Designing a nanobody against the endodeoxyribonuclease RusA

The target is RusA from Roseobacteraceae, possibly a single domain of it: MFECVFPLTFAVQGTPVSSKAKKSKQPWMDAVASAATEALPQHWMPTDAVLSLTIYDFPSDAPQGDVDNIIKRIQDAIKGVVCVDDRQITRVVAQRFLPEDYETKYELPDLVAEALVNDPPFVYICVTDTPWSEAR

The starting nanobody, numbered sequentially along its chain: QVQLQESGGGLVQPGGSLRLSCAASGSISSRNVMGWYRQTPGNQRELVATIGSRGRTFYADSLKGRFTISRENAENTVYLQMNSLKPEDTAIYYCKYLPVESRSYGVGYWGQGTQVTVSS

All structures and binding outcomes here are computed predictions, and none has been measured.

Problem 1. The parent, meaning the best design so far, is the starting nanobody. Its V100, in CDR3, only grazes the target's Q13 and N118. What does the substitution V100T do?

Solution. Predicted binding is reduced, and valine stays. The threonine forms a hydrogen bond to target N118, but that gain may not repay the cost of drawing a hydroxyl out of water.

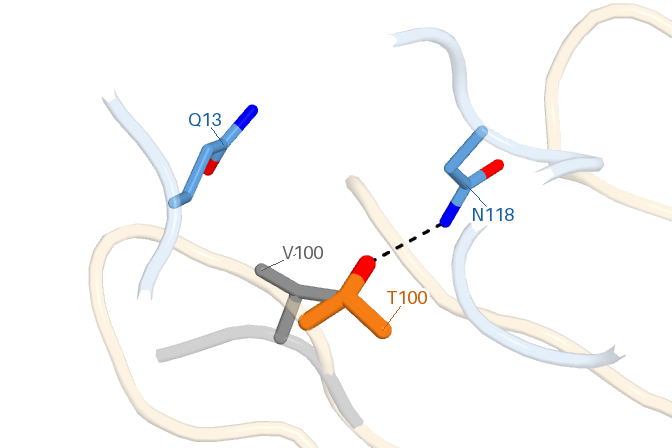
V100T beside target Q13 and N118, with the old side chain in gray, the new one in orange and target residues in blue. Only one of the repeated predictions is pictured each time, with dashes for its possible hydrogen bonds; a bond that most other predictions lack is treated as absent in the text.

Problem 2. In CDR3, R103 pairs backbone to backbone with target Q13, makes a further hydrogen bond to that residue's backbone, and rests on target A31. How does R103L fare?

Solution. It is predicted to destabilize the complex and is dropped. Leucine preserves the backbone pairing and the packing on A31 but loses the further hydrogen bond, suggesting that arginine's polar tip matters.

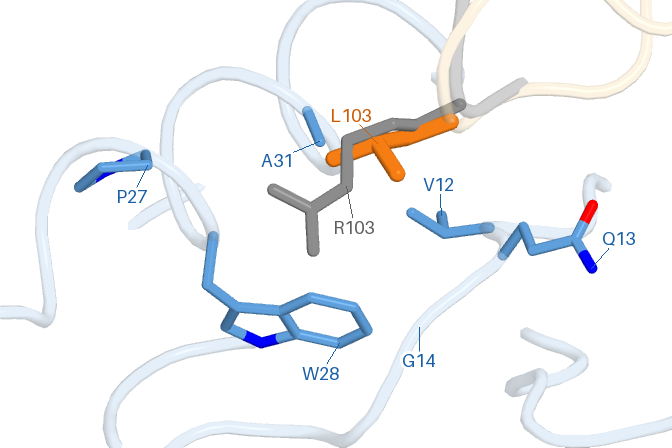
R103L among target Q13, P27, W28 and A31.

Problem 3. This round combines I51P and R56L in CDR2 with S102G and Y105S in CDR3. Binder I51 hardly reaches target V117, and S102 has no lasting contact. R56 touches target L116 and V117 and forms a salt bridge with D119. Y105 hydrogen-bonds to the backbones of target A11 and A115 and packs against both, as well as Q13 and L111. What happens?

Solution. The variant is a far poorer predicted binder, so the parent stands. No reliable binding arrangement emerges. Removing a charge and an aromatic ring could each do damage, as could proline's backbone constraint, but their effects cannot be separated.

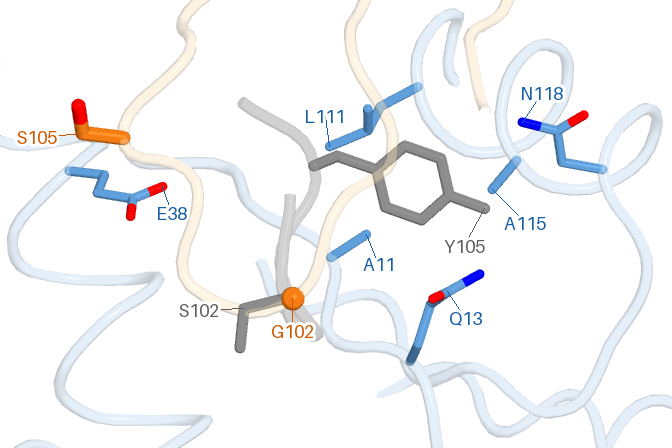
Y105S and S102G overlaid on the parent's pose, near target A11, Q13, E38 and A115.

Problem 4. V33, in CDR1, lies against E114, V117 and N118 on a target helix. What follows from V33S?

Solution. Predicted binding is improved, and this becomes the parent. Serine packs only on E114, and binder R31 loses its hydrogen bond to target Q13, so the contacts do not explain the gain. A small polar side chain may simply sit more comfortably beside the charged glutamate.

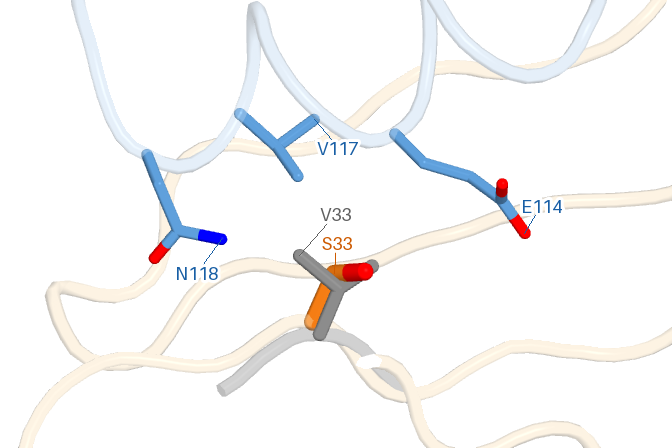
V33S facing target E114, V117 and N118.

Problem 5. R31, also in CDR1, now hydrogen-bonds to the backbone of target N118. Does R31K change anything?

Solution. Predicted binding is essentially unchanged, and the parent keeps arginine. Lysine makes the same bond and adds packing on N118, so either long, positive side chain seems adequate.

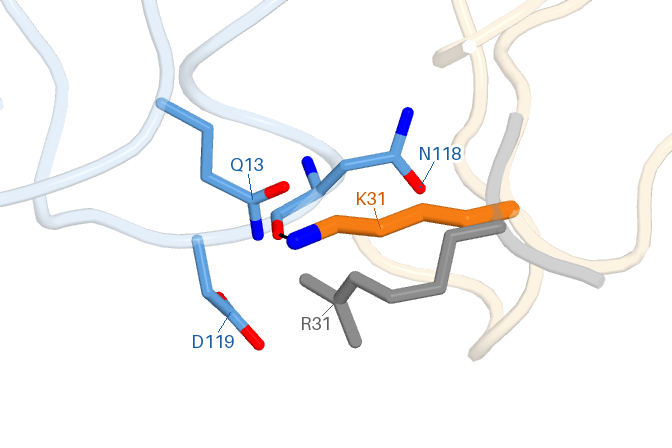
R31K near target Q13, N118 and D119.

Problem 6. In CDR2, R54 and R56 form salt bridges with target D119, while R56 packs on target V117 and T57 skims it. In CDR3, Y105 contacts target A11, Q13 and A115. What is the effect of R54N, R56M, T57F and Y105V together?

Solution. The set is predicted to be very harmful and is discarded. The nanobody cannot be placed with confidence. Losing the positive charges beside D119 and the tyrosine ring is a plausible cause, though no substitution is isolated.

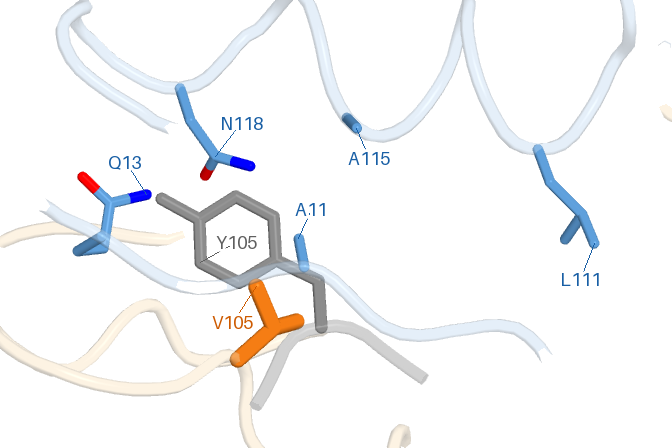
Y105V with target A11, Q13, L111, A115 and N118.

Problem 7. T50, in CDR2, packs against target E114 and V117. How does the complex respond to T50E?

Solution. It is predicted to be strongly destabilized, so threonine remains. The new glutamate sits close to E114, and the like charges probably repel. Other contacts vanish too: binder S33 leaves E114, framework L47 leaves target D110, and binder Y105 loses its backbone pairing with target A11.

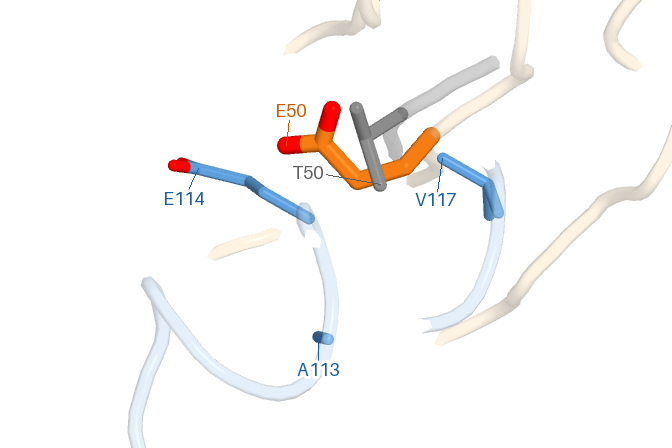
T50E next to target A113, E114 and V117.

Problem 8. G52, in CDR2, makes only glancing contact with target V117 and N118. What does G52S bring?

Solution. Predicted binding falls sharply, and glycine is retained. Serine packs on V117 and hydrogen-bonds to its backbone, while binder Y105 and V107 gain contacts with target F122 and E38, respectively. However, binder S33 loses target E114, and binder R54 loses its salt bridge with target D119. Even a small side chain here may push the nanobody out of its close fit.

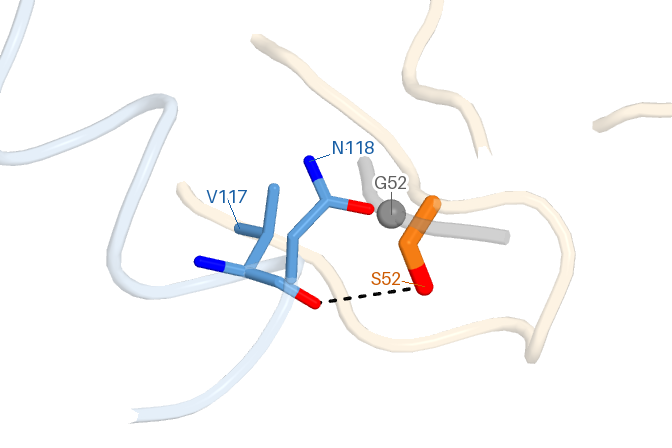
G52S against target V117 and N118.

Problem 9. Consider T50A, I51L and R54Y in CDR2, with Y105H in CDR3. Binder T50 rests on target E114 and V117, I51 brushes V117, R54 pairs with D119, and Y105 contacts A11, Q13 and A115. How does the combination do?

Solution. It is expected to hurt badly and is not kept. With no dependable pose, the cause is uncertain, although tyrosine at binder position 54 cannot replace the lost charge.

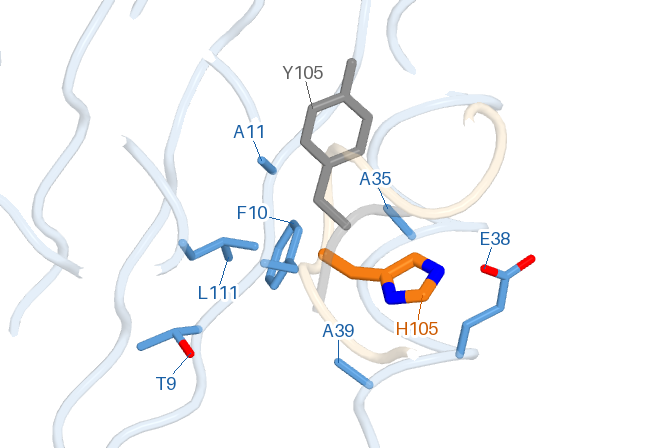
Y105H superimposed on the parent's pose, with target F10, A11, E38 and L111 among the residues shown.

Problem 10. G106, in CDR3, has no persistent contact with the target. What comes of G106A?

Solution. The substitution is predicted to stabilize the complex and is carried forward. Alanine packs on E38 and A39 in a target helix, although binder Y105 stops packing on target Q13. The added methyl group probably fills a small gap and may also make the loop less flexible.

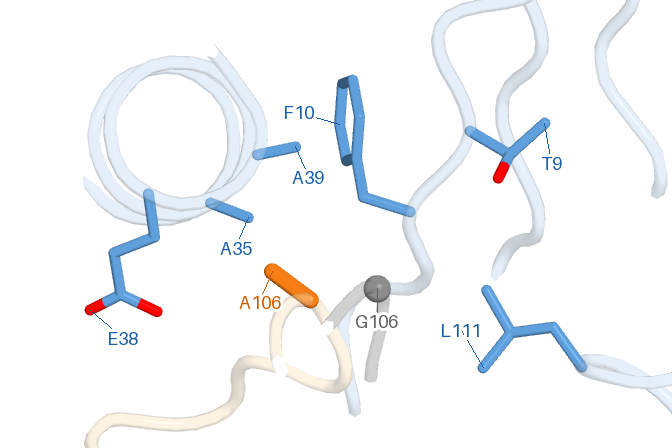
G106A beside target A35, E38 and A39.

Problem 11. This round makes R31K in CDR1, F58Y in CDR2, and E101R and G108A in CDR3. Binder R31 packs on target N118 and hydrogen-bonds to the backbones of N118 and D119. F58 rests on target A113, while E101 and G108 have no steady partners. What is the result?

Solution. This is a better predicted binder, and all four substitutions enter the parent. R101 forms a salt bridge with target E38, K31 bonds to target Q13 and packs on Q13 and N118, Y58 stays on A113, and A108 remains without a steady contact. Elsewhere, binder S33 gains a hydrogen bond to the target's E114 backbone, L98 reaches target L111, and Y105 bonds to N118. Reversing a charge near E38 is an attractive explanation, but no single change can be credited.

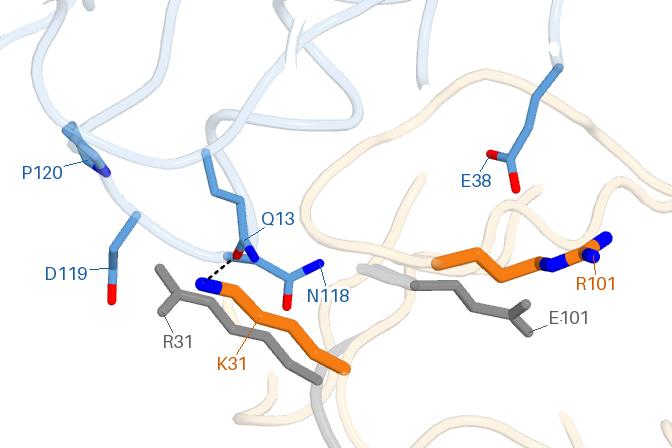
R31K and E101R with target Q13, E38, N118 and D119.

Problem 12. Binder S33 now packs on target E114 and hydrogen-bonds to its backbone. What does S33G do?

Solution. Predicted binding is greatly reduced, so serine stays. Glycine just grazes target V117, and the nanobody shifts. Binder S53, R54 and Y58 make new contacts, but K31 loses target Q13 and N118. The serine side chain seems to help hold the nanobody in position.

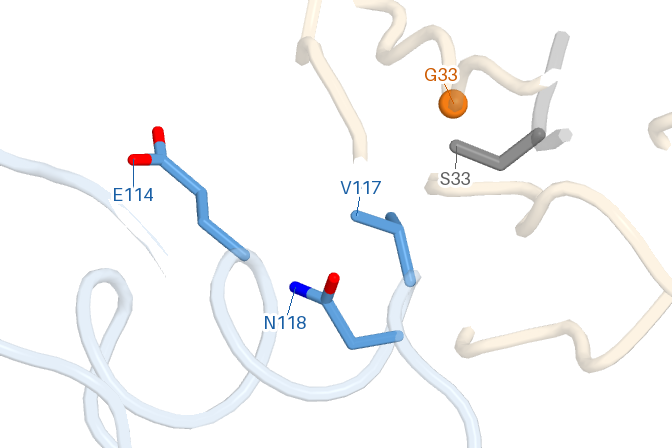
S33G near target E114, V117 and N118.

Problem 13. In CDR1, the backbone of N32 bonds to target N118. In CDR2, G52 lies lightly against target V117 and N118, R54 and R56 pair with target D119, and R56 also packs on V117. What about N32H, G52L, R54Y and R56K?

Solution. Together they are predicted to destabilize the complex severely, and the parent is kept. No trustworthy pose is found. Leucine may crowd binder position 52, where even serine was poorly tolerated, but the other changes could contribute.

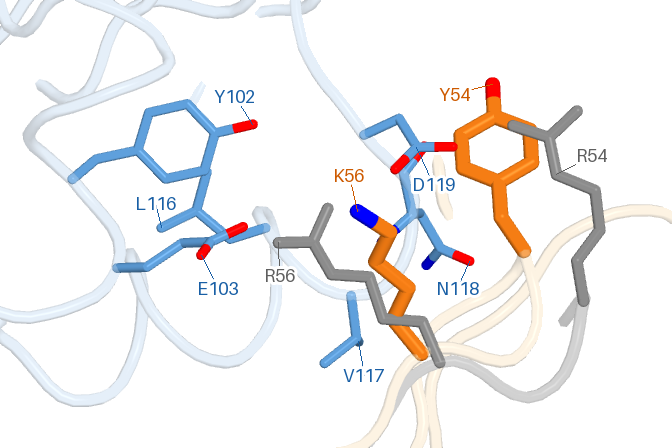
R56K and R54Y laid over the parent's pose, near target L116, V117, N118 and D119.

Problem 14. Y105, in CDR3, pairs with the backbone of target A11, packs on A11 and A115, and hydrogen-bonds to N118. How does Y105W compare?

Solution. It is a poorer predicted binder and is set aside. Tryptophan keeps the backbone pairing and the packing, but rests on N118 without bonding to it. Binder S33 also loses its bond to target E114, and V100 loses contact with target Q13. Tyrosine's size and hydroxyl probably suit this site better.

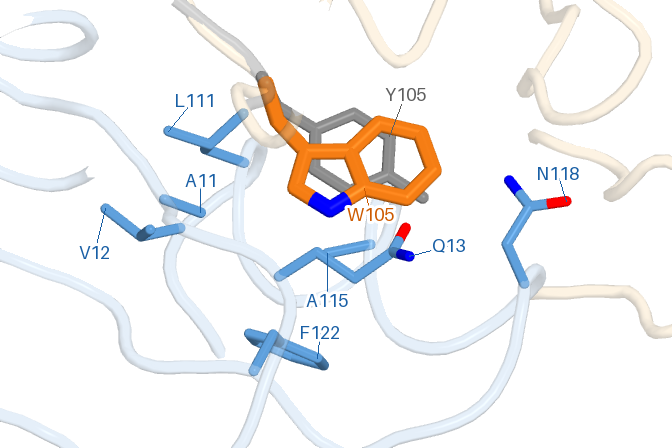
Y105W among target A11, Q13, L111, A115 and N118.

Problem 15. Return to S33 in CDR1, which packs on target E114 and bonds to its backbone. What is expected of S33Y?

Solution. It is expected to hurt a great deal, and serine is retained. The variant has no convincing pose, probably because the ring cannot fit against the target helix. Set beside valine and glycine, this suggests a site for a small but polar side chain.

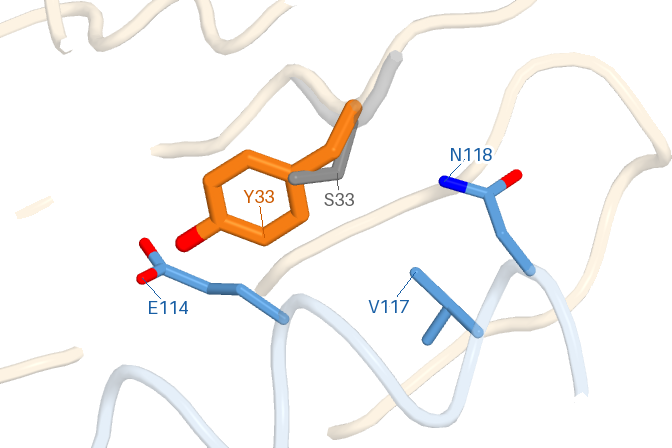
S33Y overlaid on the parent's pose, with target E114, V117 and N118.

Problem 16. K31, in CDR1, hydrogen-bonds to target Q13 and packs on Q13 and N118. What does K31Y do?

Solution. It is predicted to be harmless but no real help, so lysine stays. Tyrosine gives up Q13, packs on N118 and bonds to the backbone of target D119. This position appears to accept different long, hydrogen-bonding side chains.

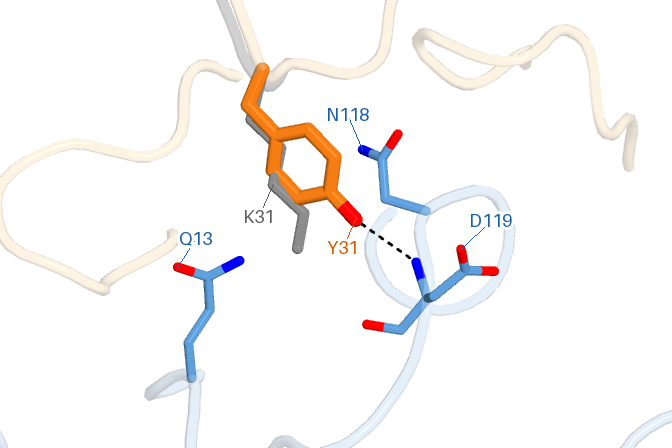
K31Y beside target Q13, N118 and D119.

The best design comes from round 11 and carries R31K, V33S, F58Y, E101R, G106A and G108A. It is a far better predicted binder than the starting nanobody, with a confidently modelled interface: QVQLQESGGGLVQPGGSLRLSCAASGSISSKNSMGWYRQTPGNQRELVATIGSRGRTYYADSLKGRFTISRENAENTVYLQMNSLKPEDTAIYYCKYLPVRSRSYAVAYWGQGTQVTVSS

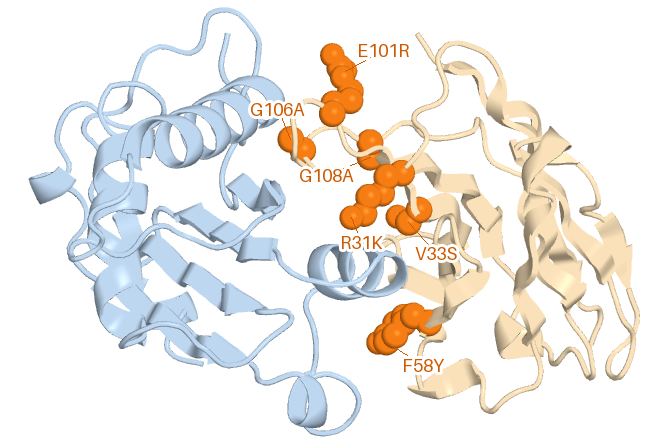
The whole final complex, with the target in pale blue, the binder in pale orange and side chains that differ from the start as orange spheres.

The predictions favor a close fit against the target helix bearing E114, V117 and N118. On the binder, that means serine at 33, glycine at 52 and an uncharged threonine at 50, with Y37 and K96 bonding to target E114. Along the target's A11 to Q13 strand, they favor backbone pairing from CDR3, with arginine at binder position 103 and tyrosine at 105, while valine is preferred to threonine at 100. Alanine at 106 suits the surface around target E38 and A39.

The best model also meets acidic target residues with positive charge, placing binder R54 and R56 at D119 and R101 at E38, though none of these was changed alone. Binder position 31 is forgiving. The predictions argue against a negative charge near target E114, a side chain at binder position 52, glycine or a large ring at 33, and tryptophan at 105. They also discourage adding a hydrogen bond at the expense of the surrounding fit.